The binder covered a patch of a neutral zinc metallopeptidase from Actinomycetes where short stretches of helix met a loop and the C-terminal tail. This surface offered aromatic and aliphatic side chains, exposed backbone and several glutamates.

Target sequence: MPSAGRPLASLALAATFSLAGAGGAAAVTVPEPAPVENLEQDIKTAQTATDAYWATHWNEFFTGTYTSPTVVGLYDGTNPATAPVCGGQPLGPGNAYYCPEGDYVAWDIGLMETGYLNGDAWPYLVVAHEWGHAVQYRLAEELRSQAAELQADCFAGASLFGAAADGTLVFEDGDQQELEAALTALADQTPWTKAGDHGNAAERVEAFSTGREGGPAACLPEAP

Starting minibinder, 63 residues: MLKSFEEVKEELKEKVKDLKDFLKETNLAIFRRTLKKYGMIKYFKNAKAMYEFLKRLKKVFGV

The two are predicted to dock like this:
């Protein structure tokens, strides 16, 4: 749907993760970060880098003024009483969202933790994808693709690799490999694991790669 | 055969009053609309090609 203001954007990913065992007892006085604390740090890095990319480069591509969406951030979708509301409905588990009504992004803690088990790159993909919807909300209608979720994937690729090129996102050893593995895992999904909203996994990987290689201009629909 | 950079640049100079001043204020979205207005969209394969042309054009005009 090419319409601005769609109340729901979701990134749902069927997990084929290999689970490591649950955490064991920690030694006394070793304040090693819990997986959630490392996850929150990576989310914040992704937020900062993605936001800076669009703030820096908006005027190269688009009219108007870029403004940052509000970051509501992590929520517990298994508890509707505390979840953020979009379109009159509490946000659910297993998803991430851009909500046009409040111009905010949010991500379910379960979605983020499950994906994070397989690599640090997961929050980068989720955050950049939802920021792609925030970008779409700000676009003139003729620049929005009818394949809105694929365009958001394309913007995600454009902004992550653009931020790396800008030096505002520094990939650690292994982060680029983890991004490639996450893209491959998305390509291994079958169409039945995510109905209609995103296209099949191969289309999502292709869209992301198009944005990586060509930047935001490559993500725009053809002019008639 | 496709038009050269110089041919498209000269056509833009004919159609856009003070092309350098236009380029100071333009971006891909404005440029795309301008190309559509003048029937010049057809010279470009896609928006990425328009963007690369615009970047080169700005460099030529020192903006």
């Amino acid at each position: 749907m090419p319409s601005a203001g769609r109340p729901l954007a979701s990134l749902a990913l069927a997990a084929t993760f290999s689970l490591a065992g649950a955490g064991g007892a920690a030694a006394v006085t070793v304040p090693e970060p819990a997986p959630v604390e490392n996850l929150e740090q990576d989310i914040k890095t992704a937020q900062t880098a993605t936001d800076a990319y669009w703030a820096t480069h908006w005027n190269e591509f688009f009219t108007g003024t870029y403004t940052s969406p509000t970051v509501v951030g992590l929520y517990d979708g298994t508890n509707p009483a505390t979840a953020p509301v979009c379109g009159g409905q509490p946000l659910g588990p297993g998803n991430a969202y851009y909500c046009p009504e409040g111009d905010y992004v949010a991500w379910d803690i379960g979605l983020m933790e499950t994906g994070y088990l397989n690599g640090d790159a997961w929050p980068y993909l989720v955050v950049a994808h939802e920021w792609g919807h925030a970008v779409q909300y700000r676009l003139a209608e003729e620049l929005r693709s009818q394949a809105a979720e694929l365009q958001a994937d394309c913007f995600a690729g454009a902004s992550l690799f653009g931020a790396a090129a800008d030096g505002t996102l520094v990939f650690e050893d292994g982060d680029q490999q983890e991004l490639e593995a996450a893209l491959t895992a998305l390509a291994d999904q079958t169409p039945w694991t995510k109905a209609g909203d995103h296209g099949n996994a191969a289309e999502r990987v292709e869209a992301f790669s198009t944005g990586r290689e060509g930047g935001p201009a490559a993500c725009l629909p053809e002019a008639p | 055969m496709l038009k050269s950079f110089e041919e498209v640049k000269e056509e833009l100079k004919e159609k856009v009053k003070d092309l350098k001043d236009f380029l100071k204020e333009t971006n891909l979205a404005i440029f795309r609309r301008t190309l559509k207005k003048y029937g010049m969209i057809k010279y470009f394969k896609n928006a990425k090609a328009m963007y690369e042309f615009l970047k080169r054009l700005k460099k030529v005009f020192g903006v």

All structures and outcomes here were computed rather than measured, with binding predicted from how a model scored the interface.

At the start, binder N27, in the loop before helix 3, and its helical neighbours L28 and A29 hydrogen-bonded to the backbone of target E60 to F62. Further along helix 3, R32 reached the target's tail and R33 paired with target E142. Binder helix 4 laid A47, K48 and Y51 against the target between G214 and L220.

## Mutant 1: L28V, K48Y, Y51L

The swaps L28V, K48Y and Y51L were predicted to weaken binding. Binder L28 and Y51 had both rested on target F61 and A217, with Y51 also hydrogen-bonding to target E60, while binder K48 lay over target G214 and A218. The mutant could not be placed reliably, so no single swap could be blamed. The starting design remained the baseline.

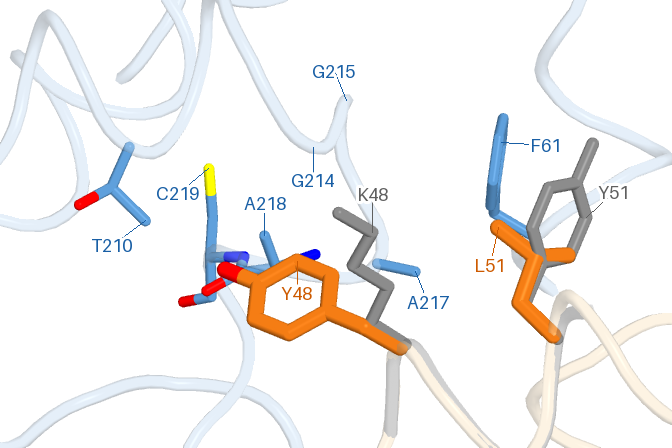
K48Y and Y51L overlaid on the earlier pose near target F61, G214 and A217, with old side chains gray, new ones orange and target residues blue. Here and below, any dashes link polar atoms that lie close in one sampled model; only those that persist from model to model count as bonds in the text.

## Mutant 2: N27R, K48T

Predicted affinity decreased with N27R and K48T. Binder N27 had nestled against target E60, F61 and F62 and bonded to the F62 backbone, a short-range job that may not suit a long arginine. Threonine also has less reach than lysine, but no dependable pose emerged to test either idea.

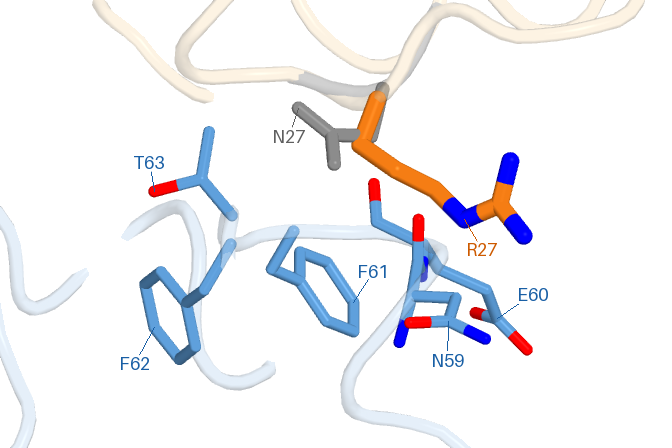
N27R overlaid on the earlier pose beside target E60, F61 and F62.

## Mutant 3: L28V, I41S

The mutant carrying L28V and I41S was superior by the score. Binder V28 kept the backbone hydrogen bond to target E60 and the contact with F61, but no longer reached A217. In a binder loop, I41 had leaned on target A223, whereas serine only grazed A223 and P224. These lighter contacts did not explain the gain. Both swaps entered the baseline.

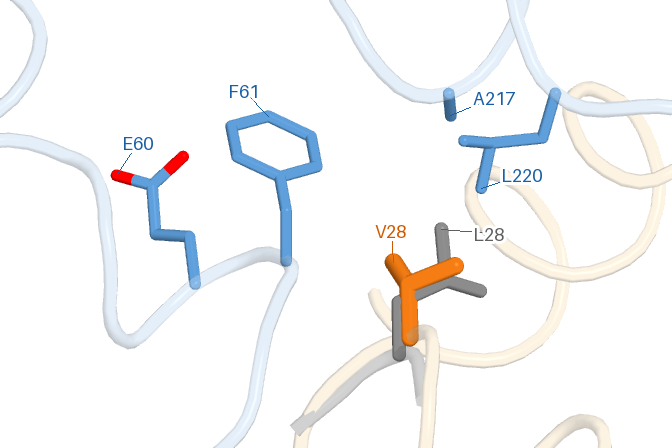
L28V among target E60, F61, A217 and L220.

## Mutant 4: N27V, R32V, R33Y

Together, N27V, R32V and R33Y were predicted to diminish binding sharply. In the baseline, binder N27 and R32 bonded to the backbone of target F62 and P221, respectively, and binder R33 formed a salt bridge with target E142. Valine side chains cannot hydrogen-bond and tyrosine is uncharged, which may be why no convincing complex appeared.

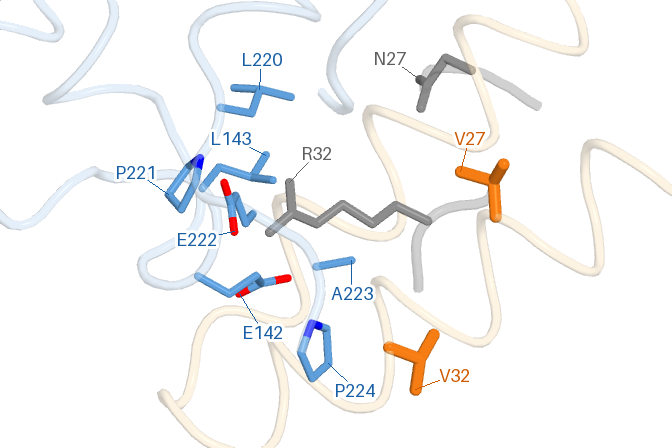
N27V and R32V overlaid on the earlier pose, with target E142, L143 and P221.

## Mutant 5: R32A, R33K

With R32A and R33K, predicted binding was much weaker. Alanine removed the long side chain that had lain against target L143 and reached the P221 backbone. Lysine kept the charge that had faced target E142, though not arginine's broad hydrogen-bonding tip. The pose was uncertain, and either swap could have contributed.

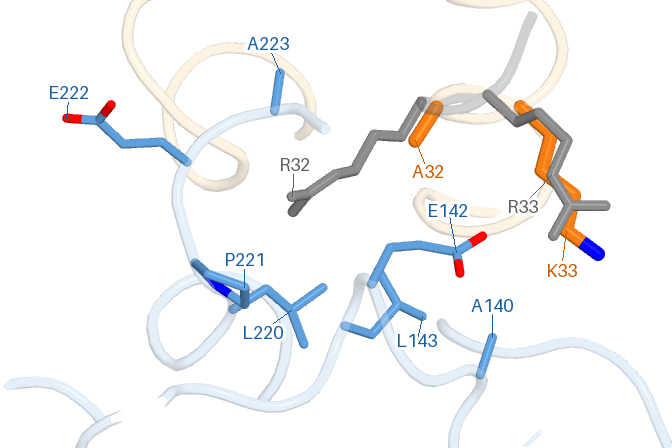
R32A and R33K near target E142, L143 and P221.

## Mutant 6: K48Y, Y51I

The helix 4 swaps K48Y and Y51I were far inferior by the score. Tyrosine put a bulky ring where flexible lysine had covered target G214 and A218, and beta-branched isoleucine may have reached target F61 poorly. Without a trustworthy pose, both explanations remained inferences.

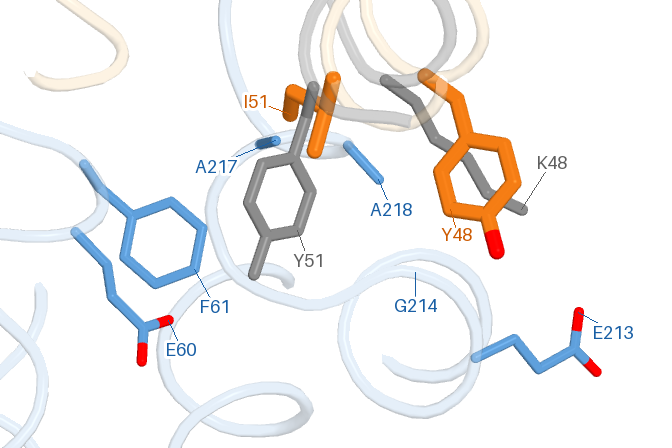
K48Y and Y51I overlaid on the earlier pose near target E60, F61, G214 and A218.

## Mutant 7: A29S, R32I, K48A

Predicted affinity decreased steeply with A29S, R32I and K48A. Serine could in principle have kept binder A29's backbone bond with target F61, but isoleucine could not replace arginine's bond to target P221, and alanine offered target G214 and A218 less surface than lysine. The new contacts were unresolved.

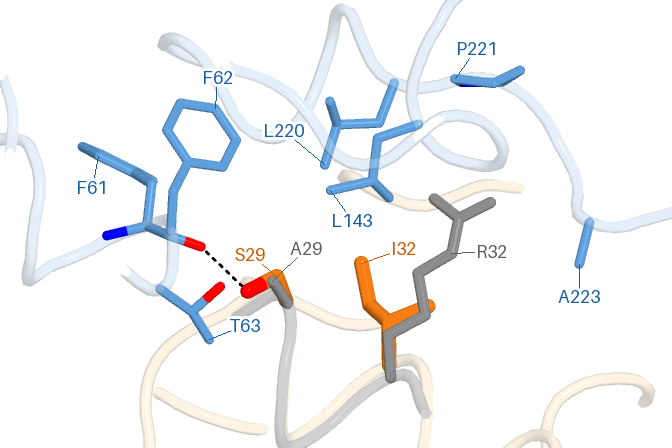
A29S and R32I with target F61, F62, L143 and P221.

## Mutant 8: V28I, R33L, K36R

Three helix 3 swaps, V28I, R33L and K36R, were predicted to weaken binding greatly. The changes at binder V28, beside target F61, and binder K36, beside target P224, were conservative. Leucine ruled out the salt bridge to target E142, making it a plausible culprit, though it was not tested alone and the placement was unreliable.

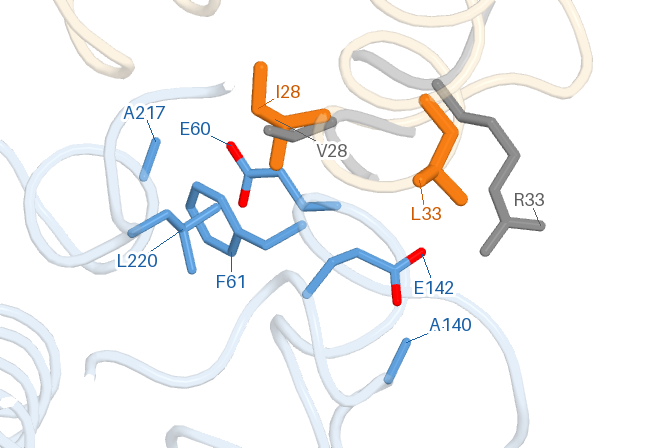
V28I and R33L with target E60, F61 and E142.

## Mutant 9: K9A, N27S

K9A with N27S gave much weaker predicted binding. Binder K9, in helix 1, had no lasting contact with the target, so suspicion fell on N27S, whose shorter side chain may have missed the target F62 backbone. No clear pose emerged, and an indirect effect of K9A remained possible.

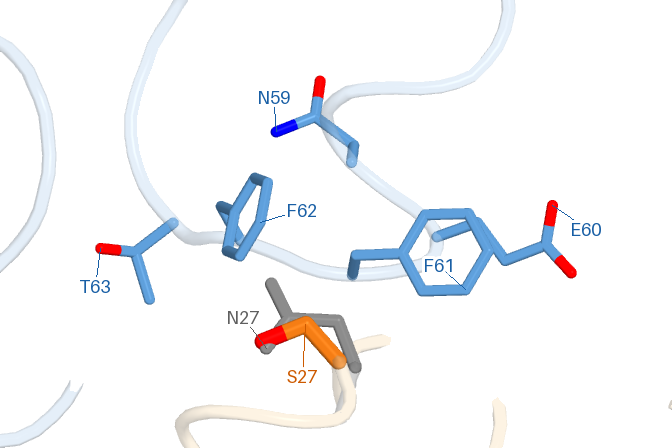
N27S beside target N59 to T63.

## Mutant 10: E25K, V28F, Y51M

E25K, V28F and Y51M were predicted to boost binding substantially. Binder F28 kept the backbone bond to target E60 and spread across target F61, A217 and L220, plausibly filling that hydrophobic surface more fully than valine. Binder M51 held on to target F61 but gave up tyrosine's bond to E60 and contact with A217. Position 25, in binder helix 2, made no consistent contact before or after.

Neighbours shifted too. Binder A29 took over target L143 from R32, which gained target L220, and binder K36 bonded to the target A223 backbone. Binder N27 lost touch with target E60, as did binder A47 with target L220. All three swaps joined the baseline, with the credit undivided.

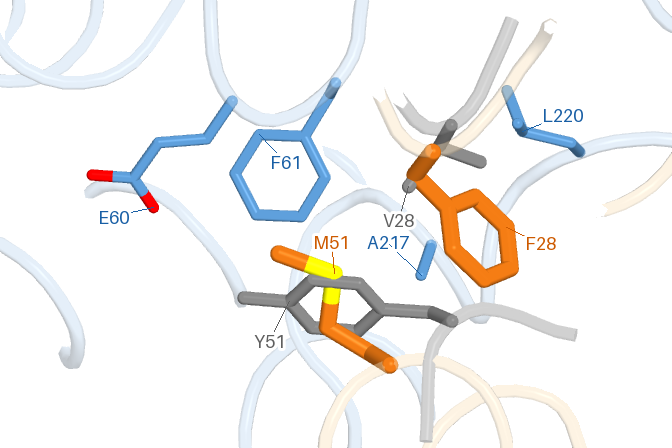
V28F and Y51M against target E60, F61, A217 and L220.

## Mutant 11: R32Q, M51F

Against the new baseline, R32Q with M51F was far inferior by the score. Binder R32 had stretched along target L220 and A223 while bonding to the P221 backbone, which shorter, neutral glutamine might not manage. Phenylalanine stiffened the side chain facing target F61, but its fit could not be established.

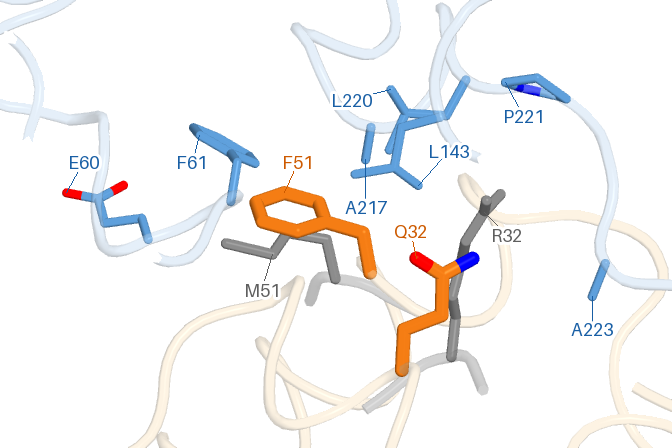
R32Q and M51F with target F61, L220, P221 and A223.

## Mutant 12: A29W, A47L

A29W and A47L were predicted to diminish binding severely. Binder A29 had sat against target L143 while its backbone bonded to target F61, probably leaving too little room for tryptophan. Leucine added bulk where binder A47 had met target A217. The model did not settle on a pose.

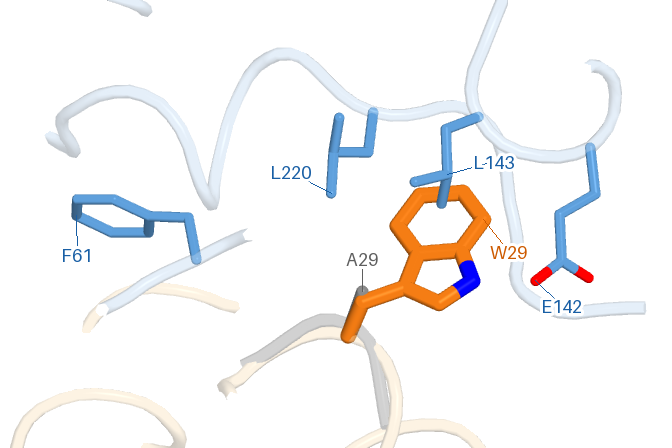
A29W overlaid on the earlier pose among target F61, E142, L143 and L220.

## Mutant 13: R32K, M51I

Predicted affinity decreased greatly with R32K and M51I. Lysine preserved the charge but perhaps not arginine's bonding geometry at target P221, while isoleucine replaced a flexible chain beside target F61 with a branched one. The arrangement was uncertain, and either swap might have been responsible.

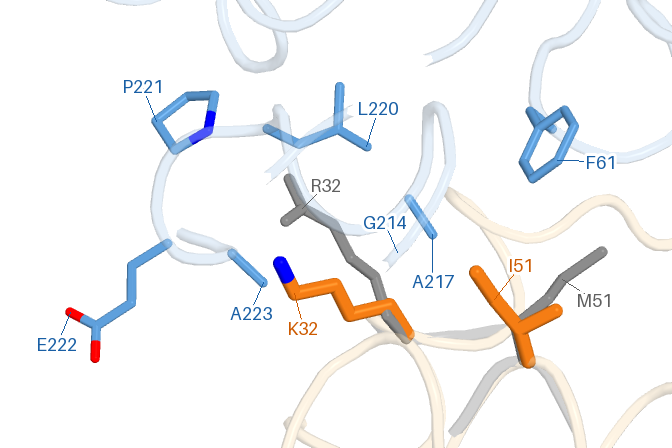
R32K and M51I overlaid on the earlier pose near target F61, L220 and P221.

## Mutant 14: N27V, A29R

Predicted binding was far weaker after N27V and A29R. Binder N27 had been bonding to both target T63 and the F62 backbone, which valine's side chain could not do. Arginine probably crowded the close approach of binder position 29 to target F61 and L143, although no reliable structure showed this.

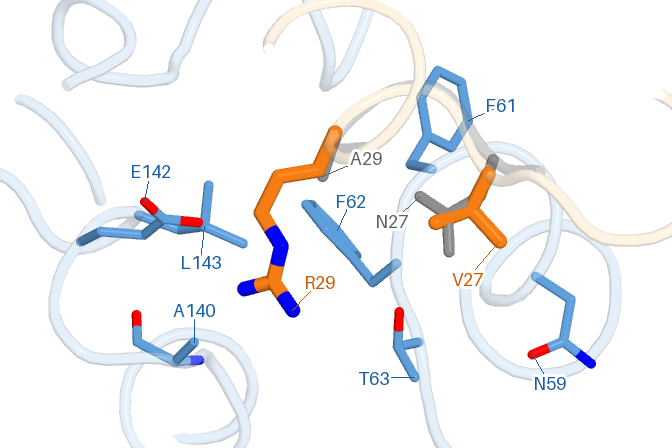
N27V and A29R overlaid on the earlier pose near target F61, F62, T63 and L143.

## Mutant 15: F28I, K36M

F28I and K36M were predicted to weaken binding markedly. Isoleucine replaced the ring spanning target F61, A217 and L220, and methionine lacked the amine that had presumably bonded to the target A223 backbone. Either loss may have left the binder without a well-defined placement.

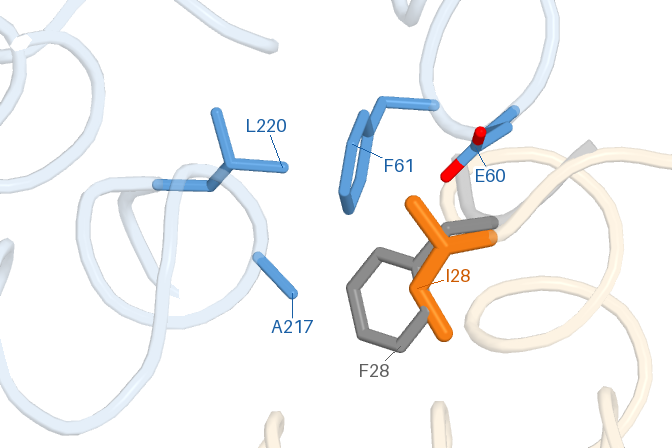
F28I overlaid on the earlier pose beside target F61, A217 and L220.

## Mutant 16: F28L, M51Q

The pair F28L and M51Q was inferior by a wide margin in the score. Both binder positions had touched target F61, so shrinking one while making the other polar may have loosened their shared hydrophobic contact. The modelled complex was too uncertain to confirm this.

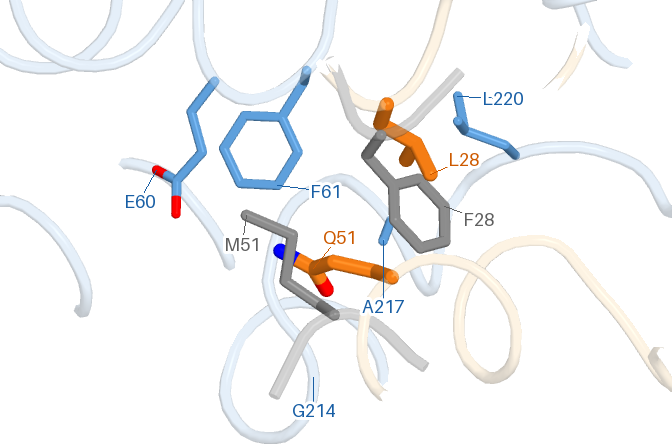
F28L and M51Q with target E60, F61, A217 and L220.

## Mutant 17: F28V, A47M, M51Y

F28V, A47M and M51Y were predicted to strengthen binding. Binder A47 had touched target A217, whereas the longer methionine reached target L220 and E222. Binder V28 lay on target F61 and A217, and binder Y51 recovered its hydrogen bond to target E60. Binder N27, A29 and R32 returned to target E60, F62 and L143, respectively, while binder K36 lost its bond to target A223.

Methionine may have compensated for binder positions 28 and 32 withdrawing from target L220. Because two swaps were reversions, this design differed from mutant 3 only by E25K and A47M, of which only the methionine touched the target. It became the baseline.

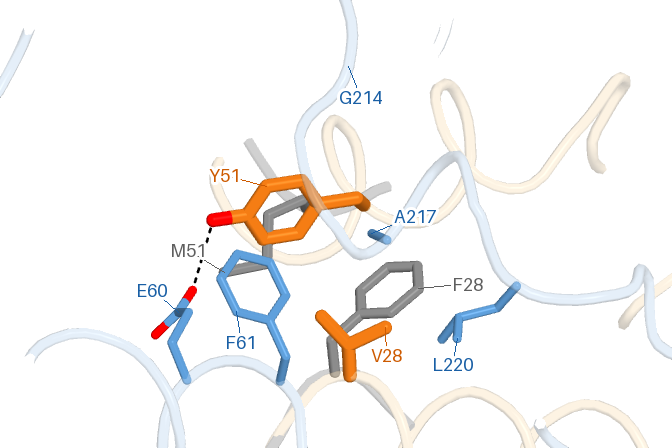
F28V and M51Y against target E60, F61, A217 and L220.

## Mutant 18: K48A, Y51N

K48A and Y51N sharply decreased predicted affinity. Alanine trimmed the side chain covering target G214, and asparagine was probably too short and polar to replace tyrosine against target F61 and A217. No credible pose resulted, and the baseline stood.

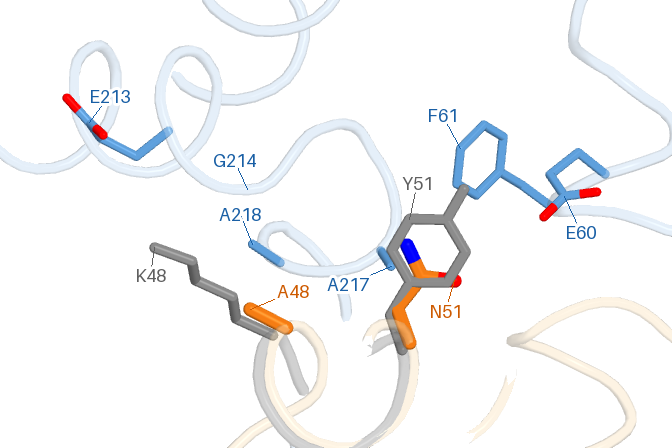
Y51N and K48A overlaid on the earlier pose near target E60, F61, G214 and A217.

## The resulting design

Mutant 17 was the best overall, differing from the start by E25K, L28V, I41S and A47M. Its predicted binding was far stronger than the starting design's, and its interface was modelled with confidence.

Final sequence: MLKSFEEVKEELKEKVKDLKDFLKKTNVAIFRRTLKKYGMSKYFKNMKAMYEFLKRLKKVFGV

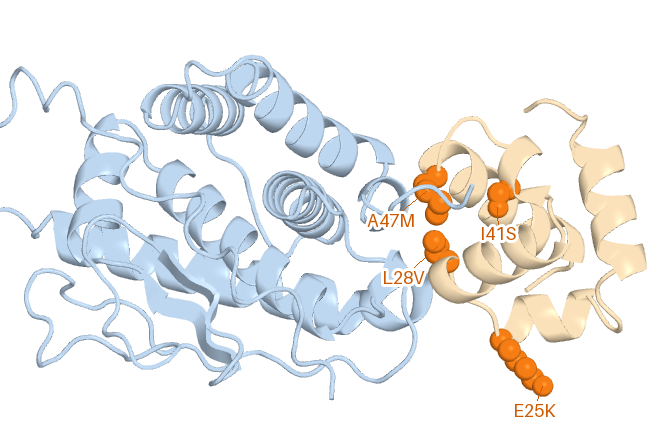
The whole final complex, with the target pale blue, the binder pale orange and side chains that differ from the start as orange spheres.

## What the predictions favored

The predictions favored a binder that hydrogen-bonded to exposed target backbone on both sides of a hydrophobic patch. On one side, binder N27 and the main chain of positions 28 and 29 held target E60 to F62, with a small alanine at 29. On the other, binder R32 and S41 bonded to the target's tail, while binder R33 paired with target E142.

In between, the predictions favored covering target F61, A217 and L220, either with binder F28 and M51 or, better, with V28, M47 and Y51. The tyrosine's hydrogen bond was dispensable in the first combination.

Swaps always came in groups, so the warnings for individual binder positions were tentative. Every mutant that replaced N27, A29, R32, R33, K36 or K48 had weaker predicted binding, even when charge was conserved. The predictions favored leaving those residues alone and varying the hydrophobic side chains at 28, 47 and 51 as a set.